Engineer: What surface does this minibinder cover? The target is a MarR-family DNA-binding transcriptional regulator from Alphaproteobacteria, with this sequence: MDRQPDDTTIAAWIGLSRAQRVATASIEAQLKAAGFPPLAWYDALWELERAGGEGLRPFELERVLLFEQYNLSRLIDRLEKAGLVVRRACPNDKRGQVLAITPEGLTLRRDMWGVYGPAIEAAVGAKLDAGEAKALAGLLAKLAITSA

The 94-residue starting binder is: SRELERRLKALRDRFIRKAQRLKDRLRKRYPGKKYRIIIFRARYRFNERLEDEVEKGLREGKSVEEVEKIFRKLYRKFRRDLIKELEEERRKEQ

Predicted structure:
Amino acid sequence: MDRQPDDTTIAAWIGLSRAQRVATASIEAQLKAAGFPPLAWYDALWELERAGGEGLRPFELERVLLFEQYNLSRLIDRLEKAGLVVRRACPNDKRGQVLAITPEGLTLRRDMWGVYGPAIEAAVGAKLDAGEAKALAGLLAKLAITSA
Amino acid sequence: SRELERRLKALRDRFIRKAQRLKDRLRKRYPGKKYRIIIFRARYRFNERLEDEVEKGLREGKSVEEVEKIFRKLYRKFRRDLIKELEEERRKEQ
Repeated sequence: MDRQPDDTTIAAWIGLSRAQRVATASIEAQLKAAGFPPLAWYDALWELERAGGEGLRPFELERVLLFEQYNLSRLIDRLEKAGLVVRRACPNDKRGQVLAITPEGLTLRRDMWGVYGPAIEAAVGAKLDAGEAKALAGLLAKLAITSA
Repeated sequence: SRELERRLKALRDRFIRKAQRLKDRLRKRYPGKKYRIIIFRARYRFNERLEDEVEKGLREGKSVEEVEKIFRKLYRKFRRDLIKELEEERRKEQ
């Protein structure tokens, strides 16, 4: 089998890459205009909310984040200083830490959705009809499947 | 310069705590979701300005005293603007 992509495969890769950058920039602009922190804060808070009371170690949080973090420790520090996340000692490792969302963090995550949700709608829903959005979601799900 | 970084971060943390104490007082005086959001947004912007000024002070070699004067001005503006916004919002509830 030939390892070279055809023109259609190349176009899909370029389109995926450009669409992601454009949509993300638009969503970030709307969060900023509303006075909210960037999407990376929402991402971390949502994953810690999902983890519940057990929380996540920093390594585990890094693995589940939707957006790759250049400096995760700086993000965690900012969340902690804002009162949105706490550090706890690991039960099995006194030098380790577990991150857990606070009530204020849960509240912020919910409040940010009030801007983020409509921003997703503007970035995707306003540009595609319902049939197109459904088809795109299915195609993207195929691409997101990992063999690991 | 590690000692300067340490001192500027300690100064920043002092003002972050000052803003947190103000938040605790204001949340008692202005209960409810809309006020909570206003207070958070103001604190977020203020804390971000403190971070920016630490980074700038380190880059430009500013003294702790110079940065503290900047922080005091930023805090006064933050407090004034926040209280004004809270009072404006309260007026709308009449």

Analyst: It covers helices and adjoining loops, where a hydrophobic patch is flanked by basic and acidic side chains. The binder's second helix makes most of the contacts, helped by the first. Every structure and binding change here is a computer prediction, not an observation.

Engineer: What does the first round, I16T/R36K, do to the binder?

Analyst: I16 in helix 1 rests against target K81, while R36 in helix 2 lies against target T107 and forms a salt bridge with D111. Predicted binding is far weaker, and no reliable complex emerges. Threonine is less hydrophobic and lysine lacks arginine's broad charged tip, so either swap could be responsible.

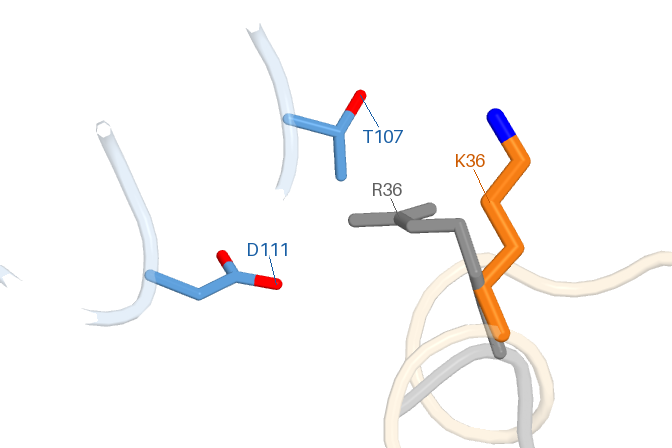
R36K beside target T107 and D111, with the old side chain gray, the new one orange and target residues blue. In every panel, a dashed line is a polar contact in that particular model; the text goes by what most predictions agree on, which may be fewer bonds.

Engineer: And R36V alone?

Analyst: This isolates the arginine meeting target T107 and D111. The predicted effect is strongly negative. The binder has no dependable placement, probably because valine offers neither the reach nor the charge for that salt bridge.

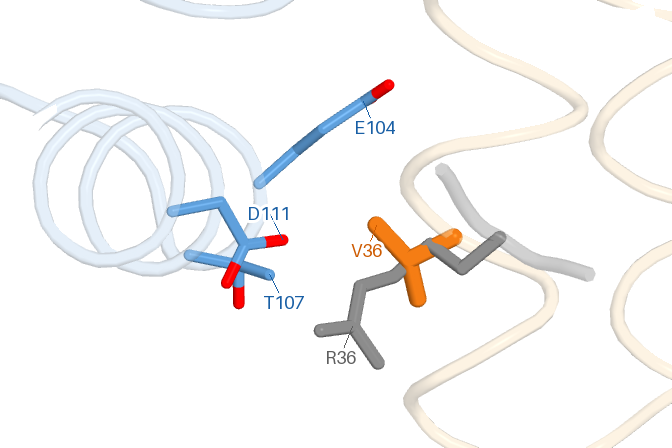
R36V with target E104, T107 and D111.

Engineer: What about R43L/E48W?

Analyst: Both sit in helix 2, where R43 grazes target K81 and A82 and E48 pairs with target R78. The variant is much less likely to bind, by the model. With its docking uncertain, lost charges and tryptophan's bulk are both possible causes.

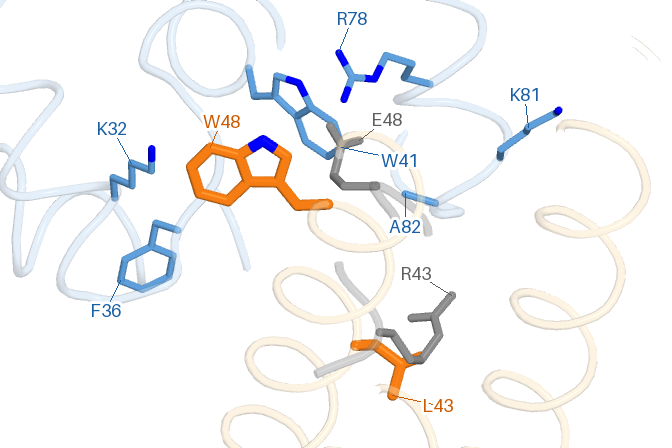
R43L/E48W near target W41, R78, K81 and A82.

Engineer: How does R41S/Y44A fare?

Analyst: On helix 2, R41 brushes target A34, G35 and F36, and Y44 nestles against target F36, P37 and W41. This is a far poorer predicted binder, with no trustworthy pose. Removing the ring plausibly empties a hydrophobic contact, though the serine may contribute.

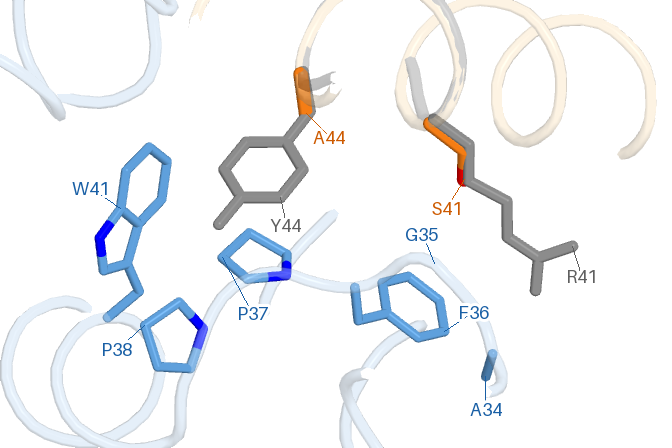
R41S/Y44A laid onto the earlier design's pose, near target G35, F36, P37 and W41.

Engineer: Suppose the only swap is R41H?

Analyst: That replaces the same light contact with target A34 through F36, and predicted binding is weaker. Histidine hydrogen-bonds to the backbone of target A34 and presses on G35 and F36, while binder D13 gains contact with target K81. These added contacts don't explain the decline. The starting design is still the current lead.

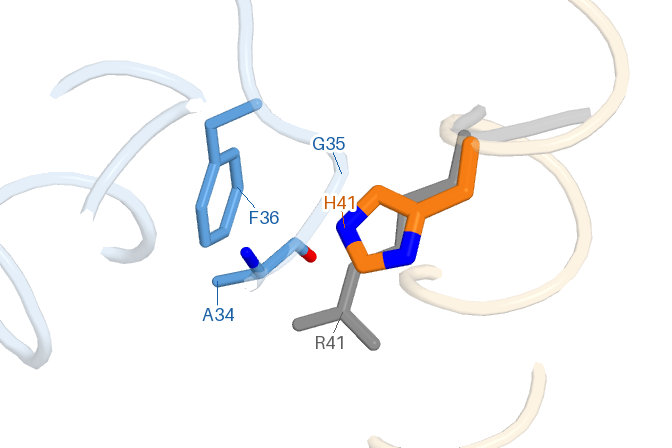
R41H alongside target A34, G35 and F36.

Engineer: What comes of Q20M/E55D?

Analyst: Q20 in helix 1 has no lasting target contact, and E55 in helix 2 forms a salt bridge with target R74. The predicted effect is strongly positive, so both swaps enter the current lead. M20 skims target K81, A82 and G83, D55 keeps the bridge, and binder D13 settles against target K81. Methionine may suit that helix end, or the shorter acid may seat the binder better, but neither is tested alone.

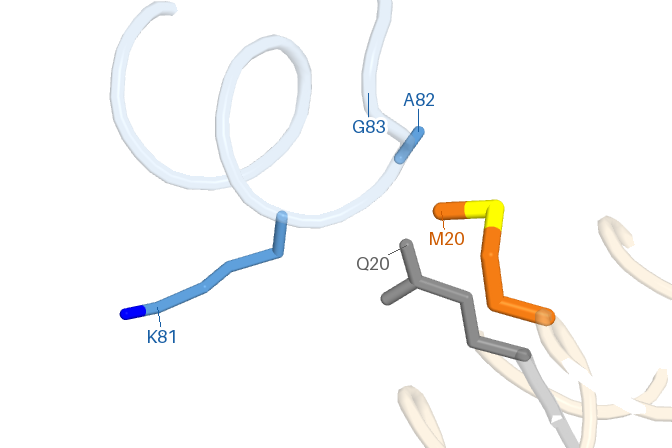
Q20M next to target K81, A82 and G83.

Engineer: From there, what does D13Q/R36N do?

Analyst: D13 in helix 1 now touches and pairs with target K81, and R36 still meets target T107 and D111. Predicted binding is much weaker, and the complex is uncertain. Both swaps neutralize salt bridge partners, and the R36V round suggests that losing the arginine could be enough.

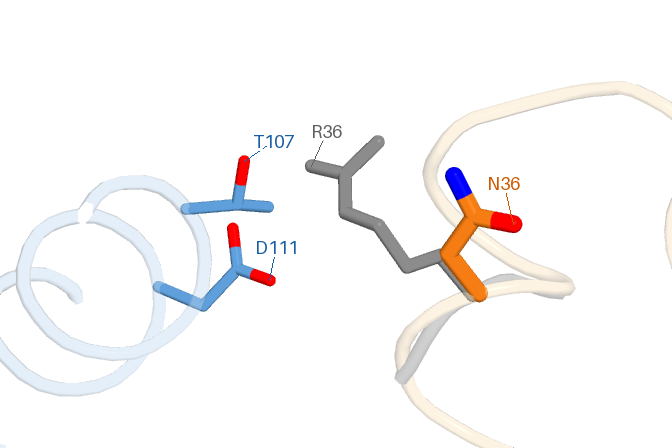
R36N laid onto the earlier design's pose, by target T107 and D111.

Engineer: And reversing a charge with R12E?

Analyst: R12 in helix 1 sits near target K81, which is also positive. The variant is a better predicted binder and becomes the current lead. E12 forms a salt bridge with that lysine, so repulsion probably gives way to attraction. Elsewhere, binder E51 gains bridges to target R74 and R78, while binder D13 lets go of target K81 and binder I37 leaves target D111.

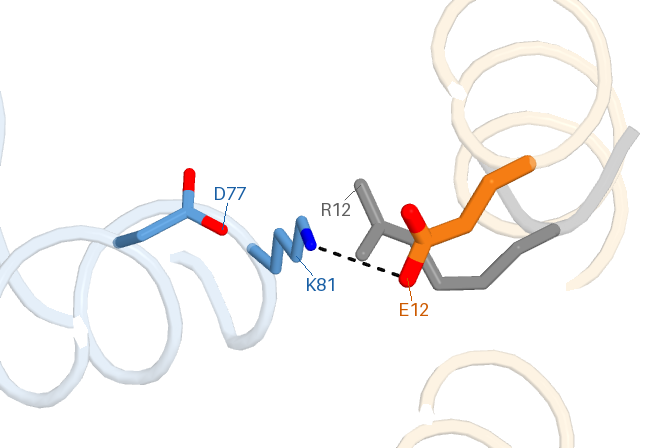
R12E with target D77 and K81.

Engineer: How about R43L/Y44A?

Analyst: In the current lead, R43 hydrogen-bonds to the backbone of target A82, and Y44 lies against target P37 and W41. By the model, binding is far less likely, and no clear arrangement emerges. Leucine's side chain cannot make that bond and alanine cannot fill the ring's space, so either loss may matter.

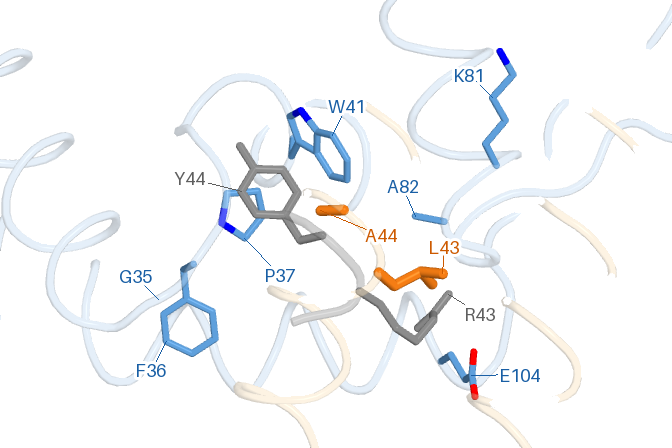
R43L/Y44A near target P37, W41, K81 and A82.

Engineer: What happens with K33N/R41L?

Analyst: K33 in helix 2 just reaches target D111, and R41 leans on target G35. The predicted effect is large and negative, leaving no reliable structure to inspect. Taken with R41H, this suggests a preference for arginine beside that loop, although K33N may share the blame.

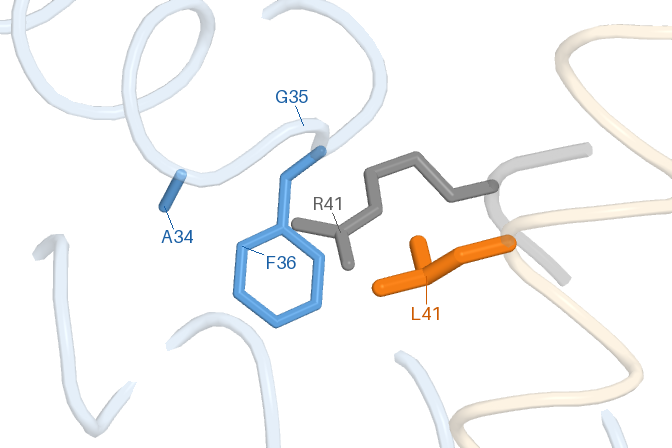
R41L beside target A34, G35 and F36.

Engineer: And K9N/K23R?

Analyst: In helix 1, K9 is near the like-charged target K81, and K23 has a glancing contact with target E104. Predicted binding is essentially unchanged, so neither swap is kept. N9 has no regular partner, and R23 touches target E104 just as lightly. Removing a like charge apparently does not always help.

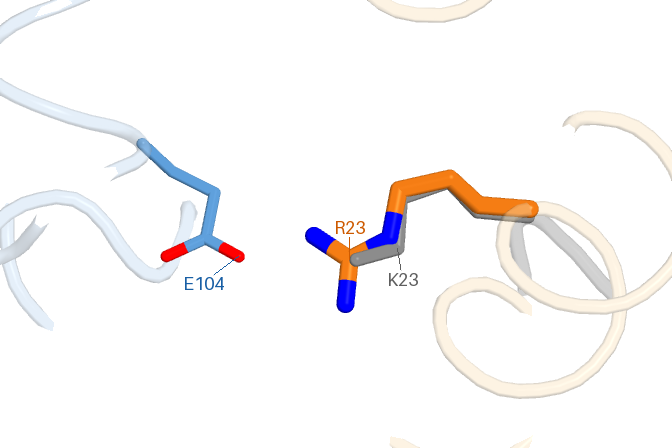
K23R near target E104.

Engineer: What does the round with A42H/E48M show?

Analyst: Neither helix 2 residue holds a steady target contact at this stage, as E48 no longer makes its original bridge. Predicted binding is stronger, and the pair joins the current lead. H42 makes no lasting contact, M48 lies along target R78, and binder E51 now also presses against target R74. Flexible methionine may suit the hydrocarbon stem of the arginine, but a contribution from H42 cannot be excluded.

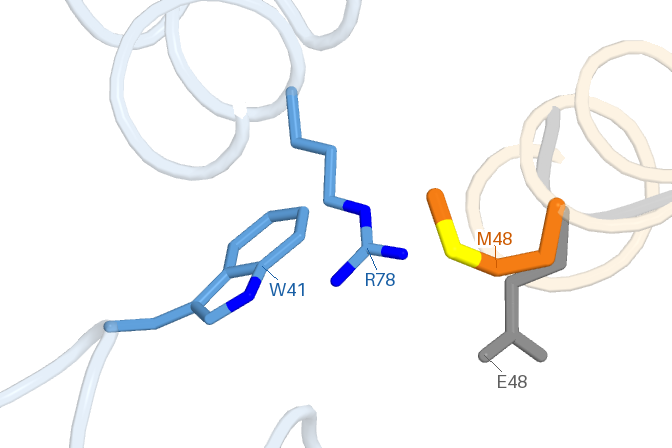
E48M with target W41 and R78.

Engineer: How does E5R/R49A compare?

Analyst: Neither E5 in helix 1 nor R49 in helix 2 consistently touches the target. The predicted effect is about neutral, and the current lead stays. The replacements find no partners either. Binder R27 pairs with target E104 and binder E51 rests on target R78, without evident benefit.

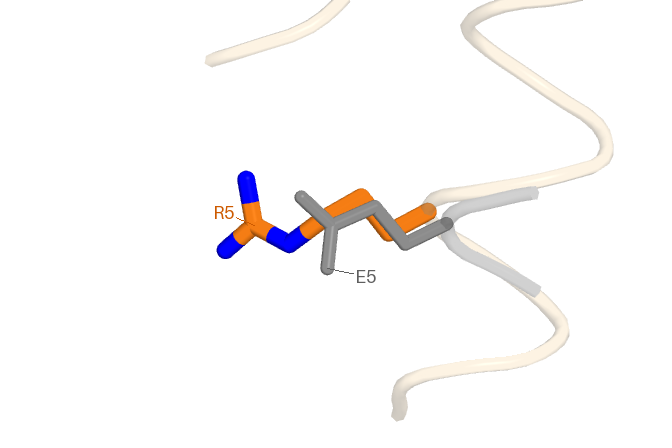
E5R, with no target residue close enough to be drawn.

Engineer: What about M20H?

Analyst: M20 now brushes target A82 and G83. The variant is about as likely to bind, by the model, so methionine stays. Histidine hydrogen-bonds to the backbone of target K81, but the cost of taking polar groups out of water may offset that gain.

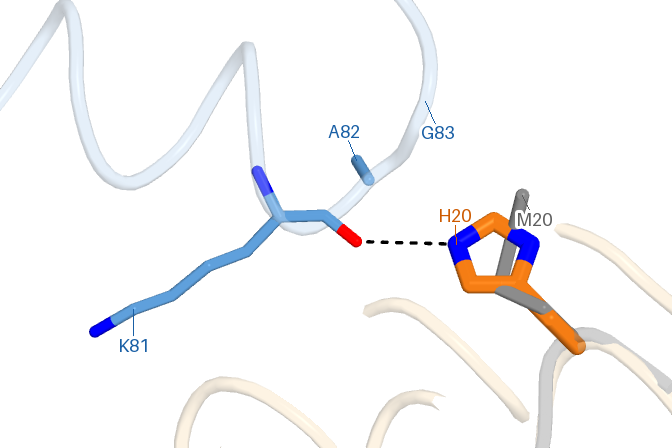
M20H next to target K81, A82 and G83.

Engineer: And R36V/R43P?

Analyst: R36 holds target T107 and D111, and R43 bonds to the backbone of target A82. The result is a much poorer predicted binder with no credible placement. R36V is already damaging alone, and proline probably adds to that by removing the hydrogen bond and distorting helix 2.

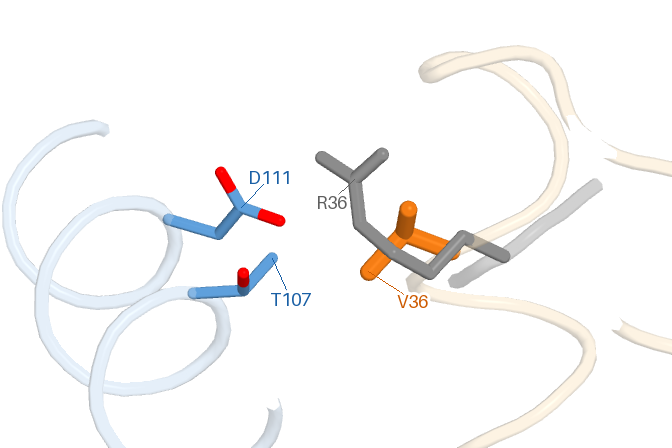
R36V beside target T107 and D111.

Engineer: Which design is best overall?

Analyst: The one carrying R12E/Q20M/A42H/E48M/E55D. Its predicted binding is far stronger than the starting design's, and its interface is confidently modelled. Its sequence is: SRELERRLKALEDRFIRKAMRLKDRLRKRYPGKKYRIIIFRHRYRFNMRLEDEVDKGLREGKSVEEVEKIFRKLYRKFRRDLIKELEEERRKEQ

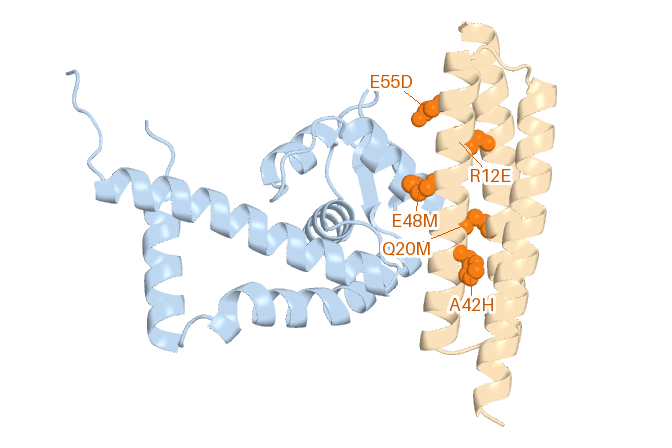
The whole final complex, with the target pale blue, the binder pale orange and side chains that differ from the start as orange spheres.

Engineer: So what does this target want from a binder?

Analyst: The predictions favor an aromatic center flanked by complementary charges. Binder F40, which is never varied, covers target P37, L84 and L108, while binder Y44 meets target P37 and W41. On the acidic side, the long, positive binder R36 reaches target T107 and D111, and binder K23 pairs with target E104.

On the basic side, they favor acids: binder E12 for target K81, binder E51 for target R74 and R78, and binder D55 for target R74. The nonpolar binder I16 and M48 lie against target K81 and R78, respectively, while binder position 20 accepts methionine or histidine. They also favor keeping binder R41 against target G35 and binder R43 at the backbone of target A82.

The predictions argue against arginine at binder position 12 and against replacing binder R36 or R41. Replacing binder I16, R43 or Y44 also looks risky, though that evidence comes only from paired swaps. An extra hydrogen bond alone is no assurance of stronger predicted binding.